# A nanobody against a viral DUF488 protein

Our target is a DUF488 domain-containing protein from an unclassified member of the Caudoviricetes, the tailed phages. The site we are looking at brings together strands, helices and loops, with hydrophobic side chains lying among several acidic ones.

Here is the target: MEVYTYQLSNVRKVMDLGVPYMDTSIKSGDWMLAPTWTLLAAYKYNGLSEADYTKGYNQLLEDRLIEFPEYFSELFNVEVLAVGCYCRPGKFCHRHLLVKFLDKHTECIYRGEIK

And here is the starting nanobody: QVQLVESGGGLAQAGGSLRLSCAASGRTDYLNTMAWFRQPPGKEREFVAAGFWGHGITYYADSVKGRFTISRDNAKNTVYLQMNSLKPEDTAVYYCAASIFSNMYSENYYKYWGQGTQVTVSS

Structure prediction before any mutation:
Amino acid sequence: MEVYTYQLSNVRKVMDLGVPYMDTSIKSGDWMLAPTWTLLAAYKYNGLSEADYTKGYNQLLEDRLIEFPEYFSELFNVEVLAVGCYCRPGKFCHRHLLVKFLDKHTECIYRGEIK
Amino acid sequence: QVQLVESGGGLAQAGGSLRLSCAASGRTDYLNTMAWFRQPPGKEREFVAAGFWGHGITYYADSVKGRFTISRDNAKNTVYLQMNSLKPEDTAVYYCAASIFSNMYSENYYKYWGQGTQVTVSS
């Protein structure tokens, strides 16, 4: 699997590539790959560290993999994927944690941020 | 695990209207995109319209833009294609398709397909 990241404001450039893409944000995206509001609030407002956020998000995805195996079977079988959220490039963001999760399960090649 | 059933096809006169429906059943809660494709007589299947469940974003082929509208009813897990100002060139079998991905243009990324409904537009 080849994986790209993108910022949602750049979705037109992603569409021009003609590859499968997913908005992974809580507000507008695919809930299956998004963090929960509870996890995000713990990080943003309640002092949760980046390390503990990372553990929480990874556990969330592993739990969903168990509950929705057909969804993840389809996700893991695609040859190229772009995953996006609102965060600016270079900031701590779950889309980069998702790339690591995909690499754990599919041996992916990260191709970088679509600009 | 997902089943799609089209309805609402039939005969129309040029300039007329039809509304197609696509009812989705099964595990529909993680589908991101619903789309309409069509296969005109003797031609390859082509993209018509697509919409995202969560985004409210819609896309149309240039040949139908301004005439066709894709919409949905979340309560009924149903997607509609409102076809106005019909032309004989709109004659085709219309297919509903669904995907976990947001890719709109290529039928190769749609795993779930209906059986199709015939639309015939006479002059």

Numbering runs sequentially along each chain and follows no antibody scheme. Every structure and every effect on binding comes from computation, with nothing measured at the bench. Each round mutates the best design so far, which we call the template.

## CDR3 on the target's strand and helix

We begin in the binder's CDR3 with N103→T, which is predicted to be advantageous. Asparagine hydrogen-bonds to the backbone of target V19, whereas threonine rests against target P20, whose nonpolar ring plausibly suits its methyl group. Elsewhere, binder M104 and Y109 gain contacts while N32 and H55 lose theirs. T103 enters the template.

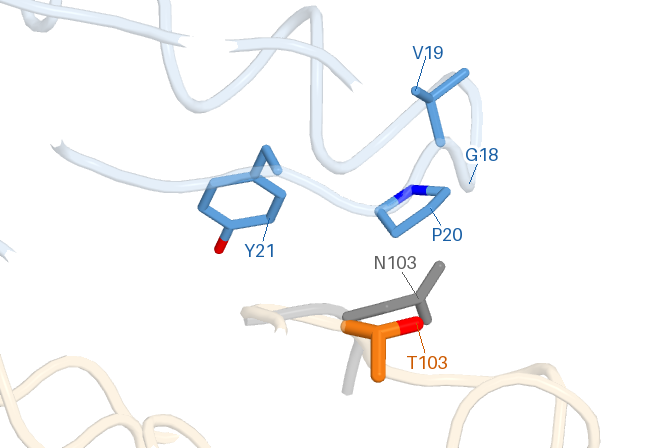
N103→T beside target V19, P20 and Y21, with the old side chain gray, the new one orange and target residues blue. Each close-up shows one of several predicted models, with close polar atoms joined by dashes; a bond that most other predictions lack is treated as absent in the text.

Next door comes S102→W, and the modelled interaction gets stronger. Both residues pair their backbone with target Y21 and lie against it, but tryptophan also spreads over target M22, D23, G29 and D30. Its broad ring probably covers surface that serine cannot reach. Binder N32 also gains a hydrogen bond to target D30. We keep W102.

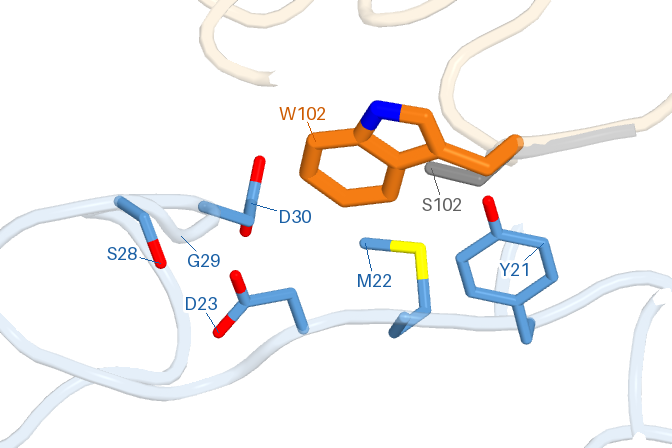
S102→W with target Y21, M22, D23, G29 and D30.

Still in CDR3, I100→V is predicted to be harmful. Isoleucine touches target Y71, E74 and L75; valine, one carbon smaller, no longer reaches L75. Looser hydrophobic packing may be the cost, although hydrogen bonds to target D23 and D30 disappear too. I100 stays.

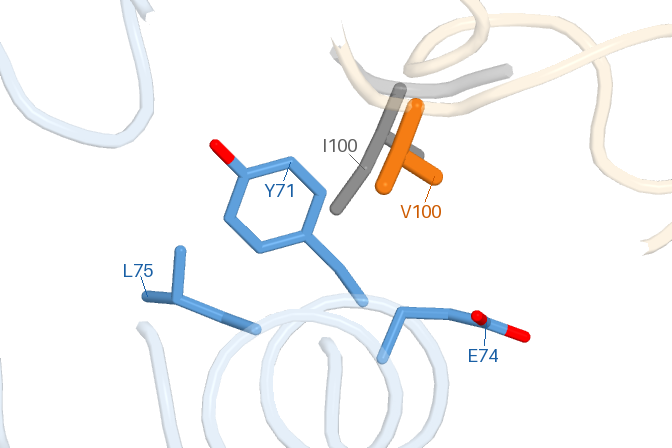
I100→V facing target Y71, E74 and L75.

The following round combines S99→K with I100→L, and the modelled interaction gets far weaker. In the template, S99 only grazes target E74, while I100 sits against the helix bearing it. The mutant cannot be placed reliably, so we have no new contacts to inspect. Crowding is conceivable, but we cannot blame either mutation alone, and both are dropped.

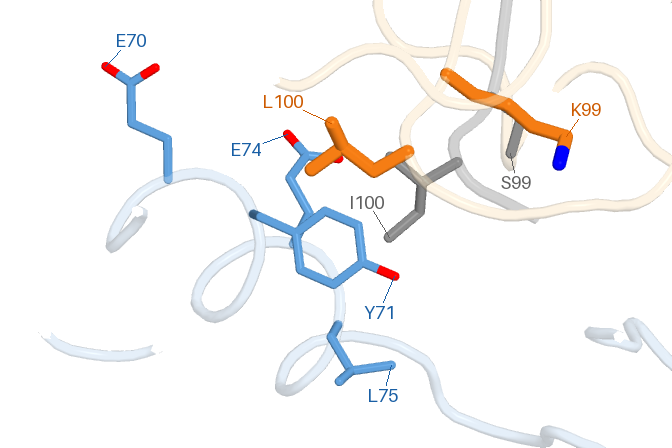
S99→K and I100→L near target E70, Y71, E74 and L75.

Now take F101→Y in CDR3, which is predicted to be damaging. Phenylalanine occupies a hydrophobic patch formed by target P20, M22, L75, V78 and L81. Tyrosine gains a hydrogen bond to the backbone of target E74 but loses L75. The added hydroxyl seems poorly suited to this greasy setting, even with a bonding partner. The template retains F101.

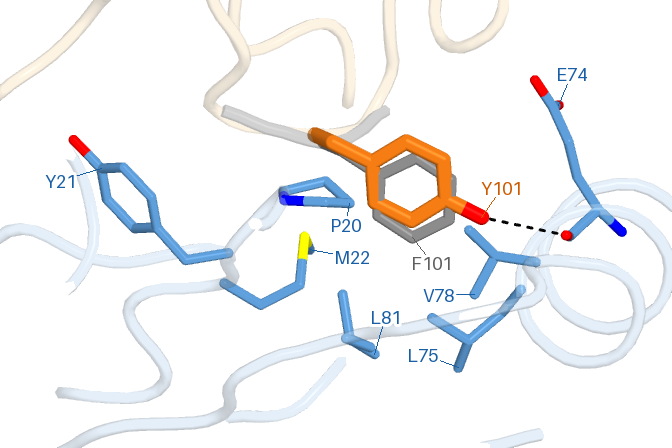
F101→Y among target P20, M22, E74, L75, V78 and L81.

## CDR1 and the target's loop

In the binder's CDR1, N32→K is predicted to be helpful. Asparagine offers target D30 a hydrogen bond; lysine forms a salt bridge with it and lies against both D30 and target M22. The opposite charge, the added packing or both may outweigh the contacts lost by binder R27 and H55. K32 is carried forward.

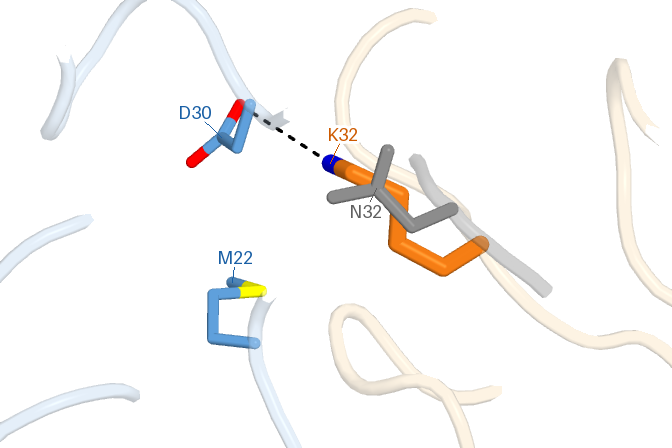
N32→K beside target M22 and D30.

## CDR3 around the hydrophobic patch

Back in CDR3, Y109→F is predicted to be harmless. Either ring lies against target P20 and V80, which suggests that the hydroxyl contributes little here. With no clear gain, the template keeps tyrosine.

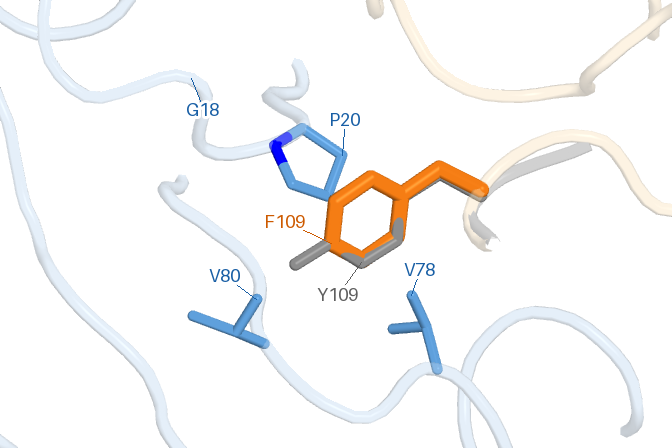
Y109→F near target P20, V78 and V80.

Pairing F101→L with Y109→F leaves the modelled interaction about the same. Leucine holds on to target P20, M22, V78 and L81 but lets go of L75, while F109 preserves tyrosine's contacts. Apparently position 101 does not require an aromatic ring. The template is unchanged.

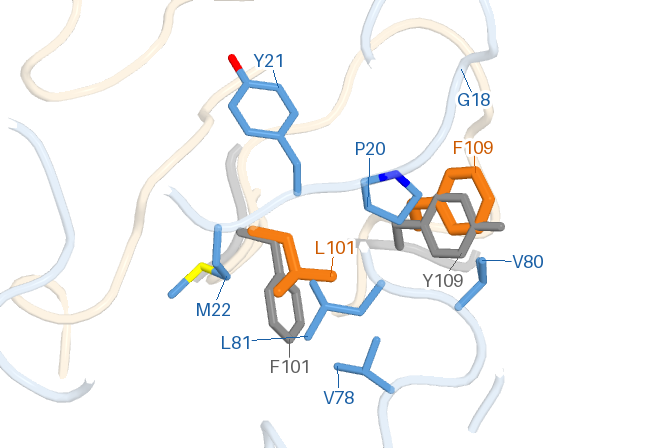
F101→L and Y109→F with target P20, M22, V78, V80 and L81.

With the reversal W102→S, the modelled interaction gets much weaker. Serine retains the backbone hydrogen bond and contact with target Y21, but gives up target M22, D23 and G29. Because the backbone pairing survives, we can infer that tryptophan's value lies in its side chain. W102 remains.

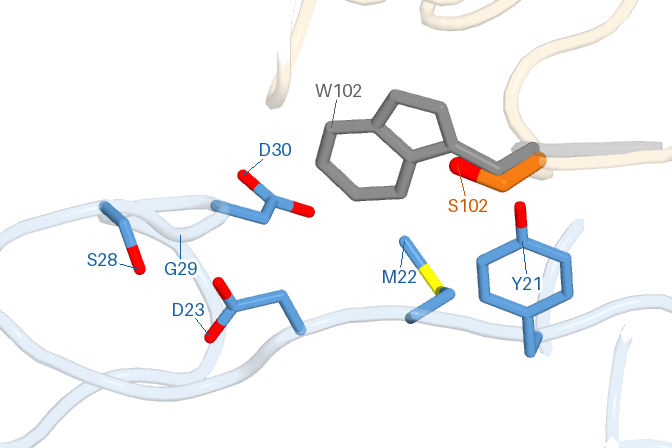
W102→S alongside target Y21, M22, D23 and G29.

Another CDR3 pair, F101→L with S106→N, is predicted to be tolerated. Leucine again covers the patch apart from target L75, and neither residue at binder position 106 engages the target consistently. Binder Q1, I100 and Y109 shed some contacts at no evident net cost. Neither mutation is adopted.

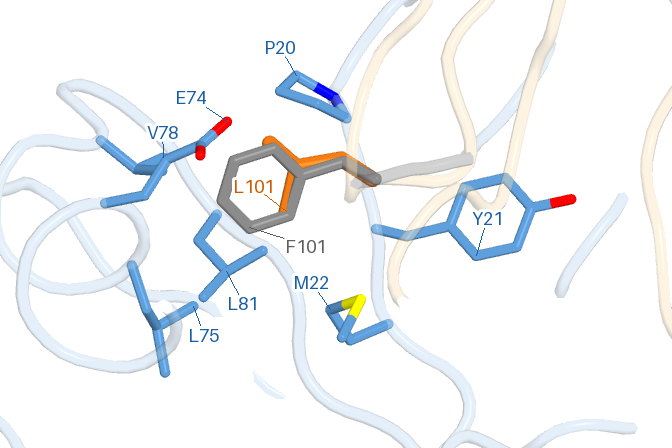
F101→L among target P20, M22, L75, V78 and L81.

## CDR1 and CDR3 near the target's methionines

Returning to CDR1, K32→H is predicted to be harmless. Histidine replaces the salt bridge to target D30 with a hydrogen bond, still presses against that residue, and loses target M22. So the salt bridge looks dispensable, though new contacts between binder D29 and target W31 may compensate. We stay with lysine.

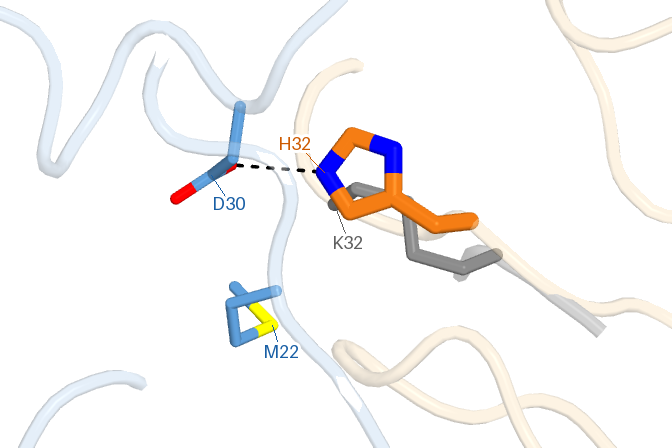
K32→H next to target M22 and D30.

In CDR3, F101→V is predicted to be tolerated. Of the patch that phenylalanine covers, valine reaches only target L81, while binder F52 picks up target Y21. The contacts do not really explain why so much lost packing costs so little. F101 stays in the template.

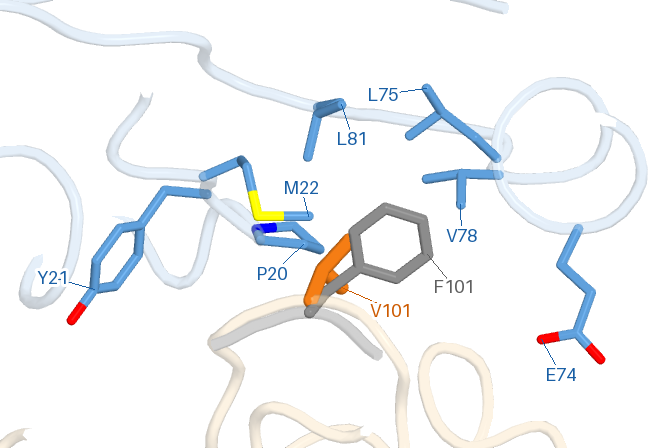
F101→V with target P20, M22, L75, V78 and L81.

The CDR1 mutation Y30→V is predicted to be severely damaging. Tyrosine spans target M32 and Y71, whereas valine touches only Y71. A large ring is probably needed to bridge these helical residues, and a short branched side chain cannot stretch that far. We keep tyrosine.

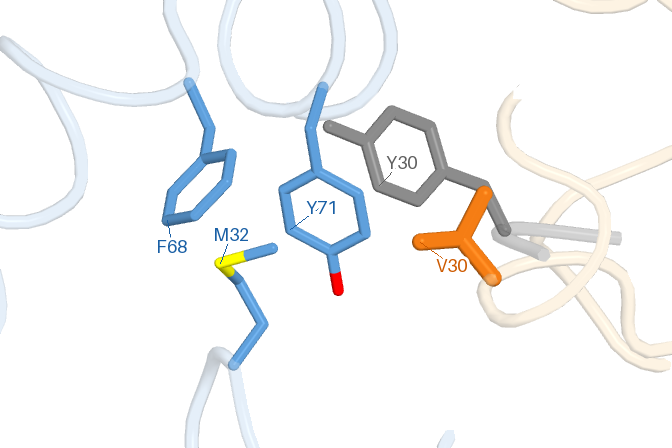
Y30→V facing target M32, F68 and Y71.

At the same position, Y30→E makes the modelled interaction far weaker. The ring that lies against target M32 and Y71 is gone, and no trustworthy bound arrangement emerges. As with valine, losing the ring is a likely cause, and a negative charge may be unwelcome among these largely nonpolar neighbours. The mutation is discarded.

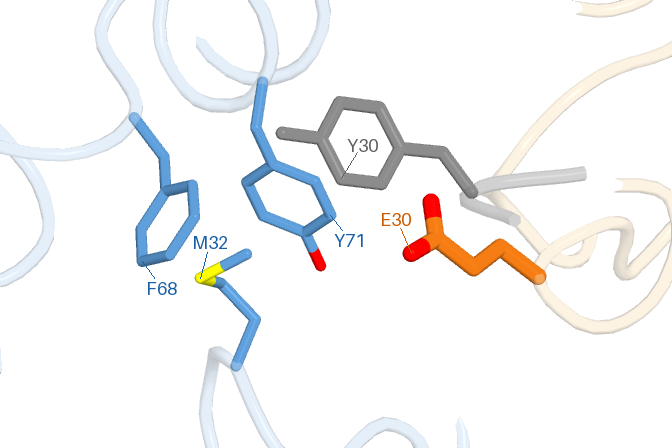
Y30→E near target M32, F68 and Y71.

In CDR3, F101→M together with M104→W is predicted to be harmful. M101 misses target L75 but keeps the rest of the patch, and W104 takes over the contact with target M15. Since leucine makes the same contacts at 101 and is tolerated, we might suspect bulk at 104, but this round cannot separate the two. Neither is kept.

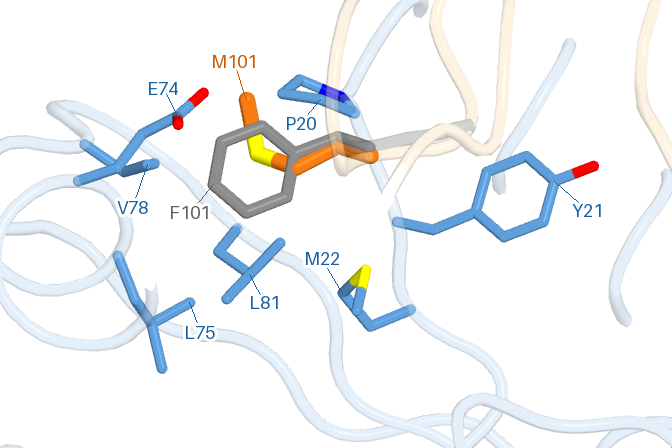
F101→M among target P20, M22, L75, V78 and L81.

## The flanks of the interface

Combining M104→L with Y109→F in CDR3 is predicted to be advantageous. Leucine only brushes target M15, where methionine makes fuller contact, and F109 still meets target P20 and V80. Binder K111 gains a salt bridge to target E74. Y109→F alone is neutral, so the gain probably comes from L104 or the pairing, perhaps through a shift in the loop. Both join the template.

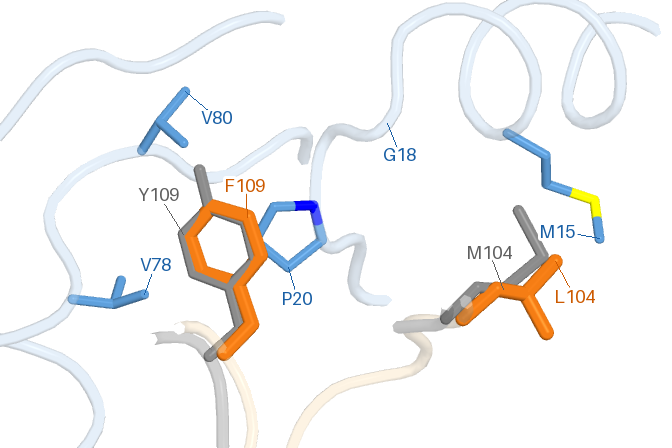
M104→L and Y109→F with target M15, P20, V78 and V80.

In CDR1, L31→I leaves the modelled interaction essentially unchanged. Neither side chain makes lasting contact with the target, so a swap between similar hydrophobic residues presumably has little to alter. L31 stays.

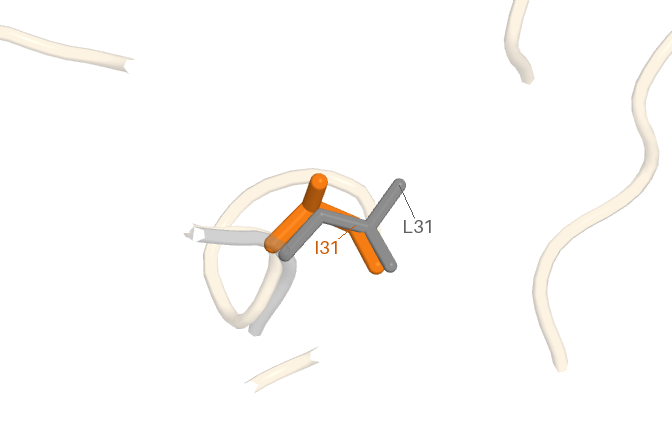
L31→I, with no target residue near enough to be drawn.

Over in CDR2, F52→L with I57→G is predicted to be helpful. Phenylalanine skims target M15 and Y21, leucine skims only Y21, and position 57 has no persistent contact before or after. The salt bridge from binder K111 to target E74 is actually lost. These contacts do not account for the gain, and neither mutation can take sole credit. Both are carried forward.

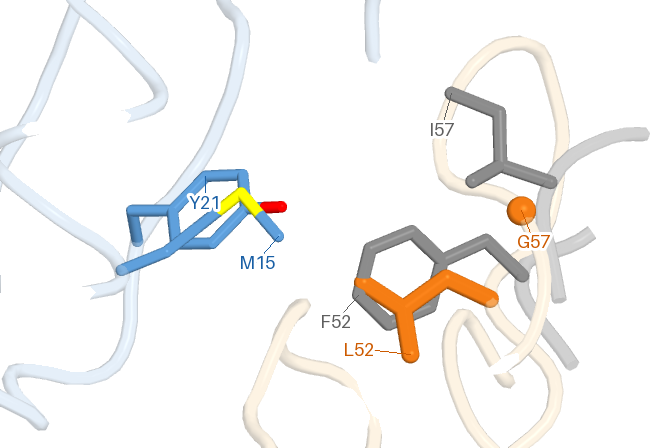
F52→L and I57→G with target M15 and Y21.

## The interface as a whole

That template is our best design overall. It carries N32→K, F52→L, I57→G, S102→W, N103→T, M104→L and Y109→F. Its interface is confidently predicted, and its modelled interaction is far stronger than that of the starting nanobody.

Here is its sequence: QVQLVESGGGLAQAGGSLRLSCAASGRTDYLKTMAWFRQPPGKEREFVAAGLWGHGGTYYADSVKGRFTISRDNAKNTVYLQMNSLKPEDTAVYYCAASIFWTLYSENFYKYWGQGTQVTVSS

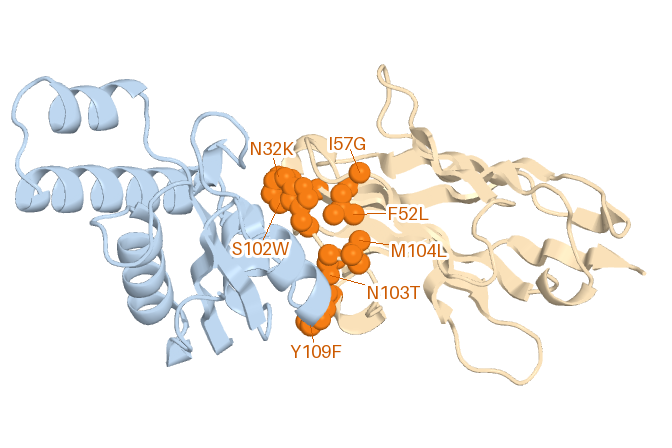
The whole final complex, with the target pale blue, the binder pale orange and side chains that differ from the start as orange spheres.

So what does this target want from a binder? Above all, the predictions favor two large aromatic residues: Y30 across target M32 and Y71, and W102 over target Y21, M22, D23 and G29, with its backbone paired to Y21. They also favor isoleucine at binder position 100 against the helix, threonine at 103 against target P20, and lysine or histidine at 32 to engage target D30.

At binder position 101, they favor a nonpolar side chain but are flexible about size, accepting phenylalanine, leucine or valine. Either phenylalanine or tyrosine serves at 109. On the flanks, L104 with F109 and L52 with G57 are favored as pairs.

The predictions argue against removing the rings at binder positions 30 and 102, shortening I100, or adding a hydroxyl at 101. They also disfavor the pairs K99 with L100 and M101 with W104.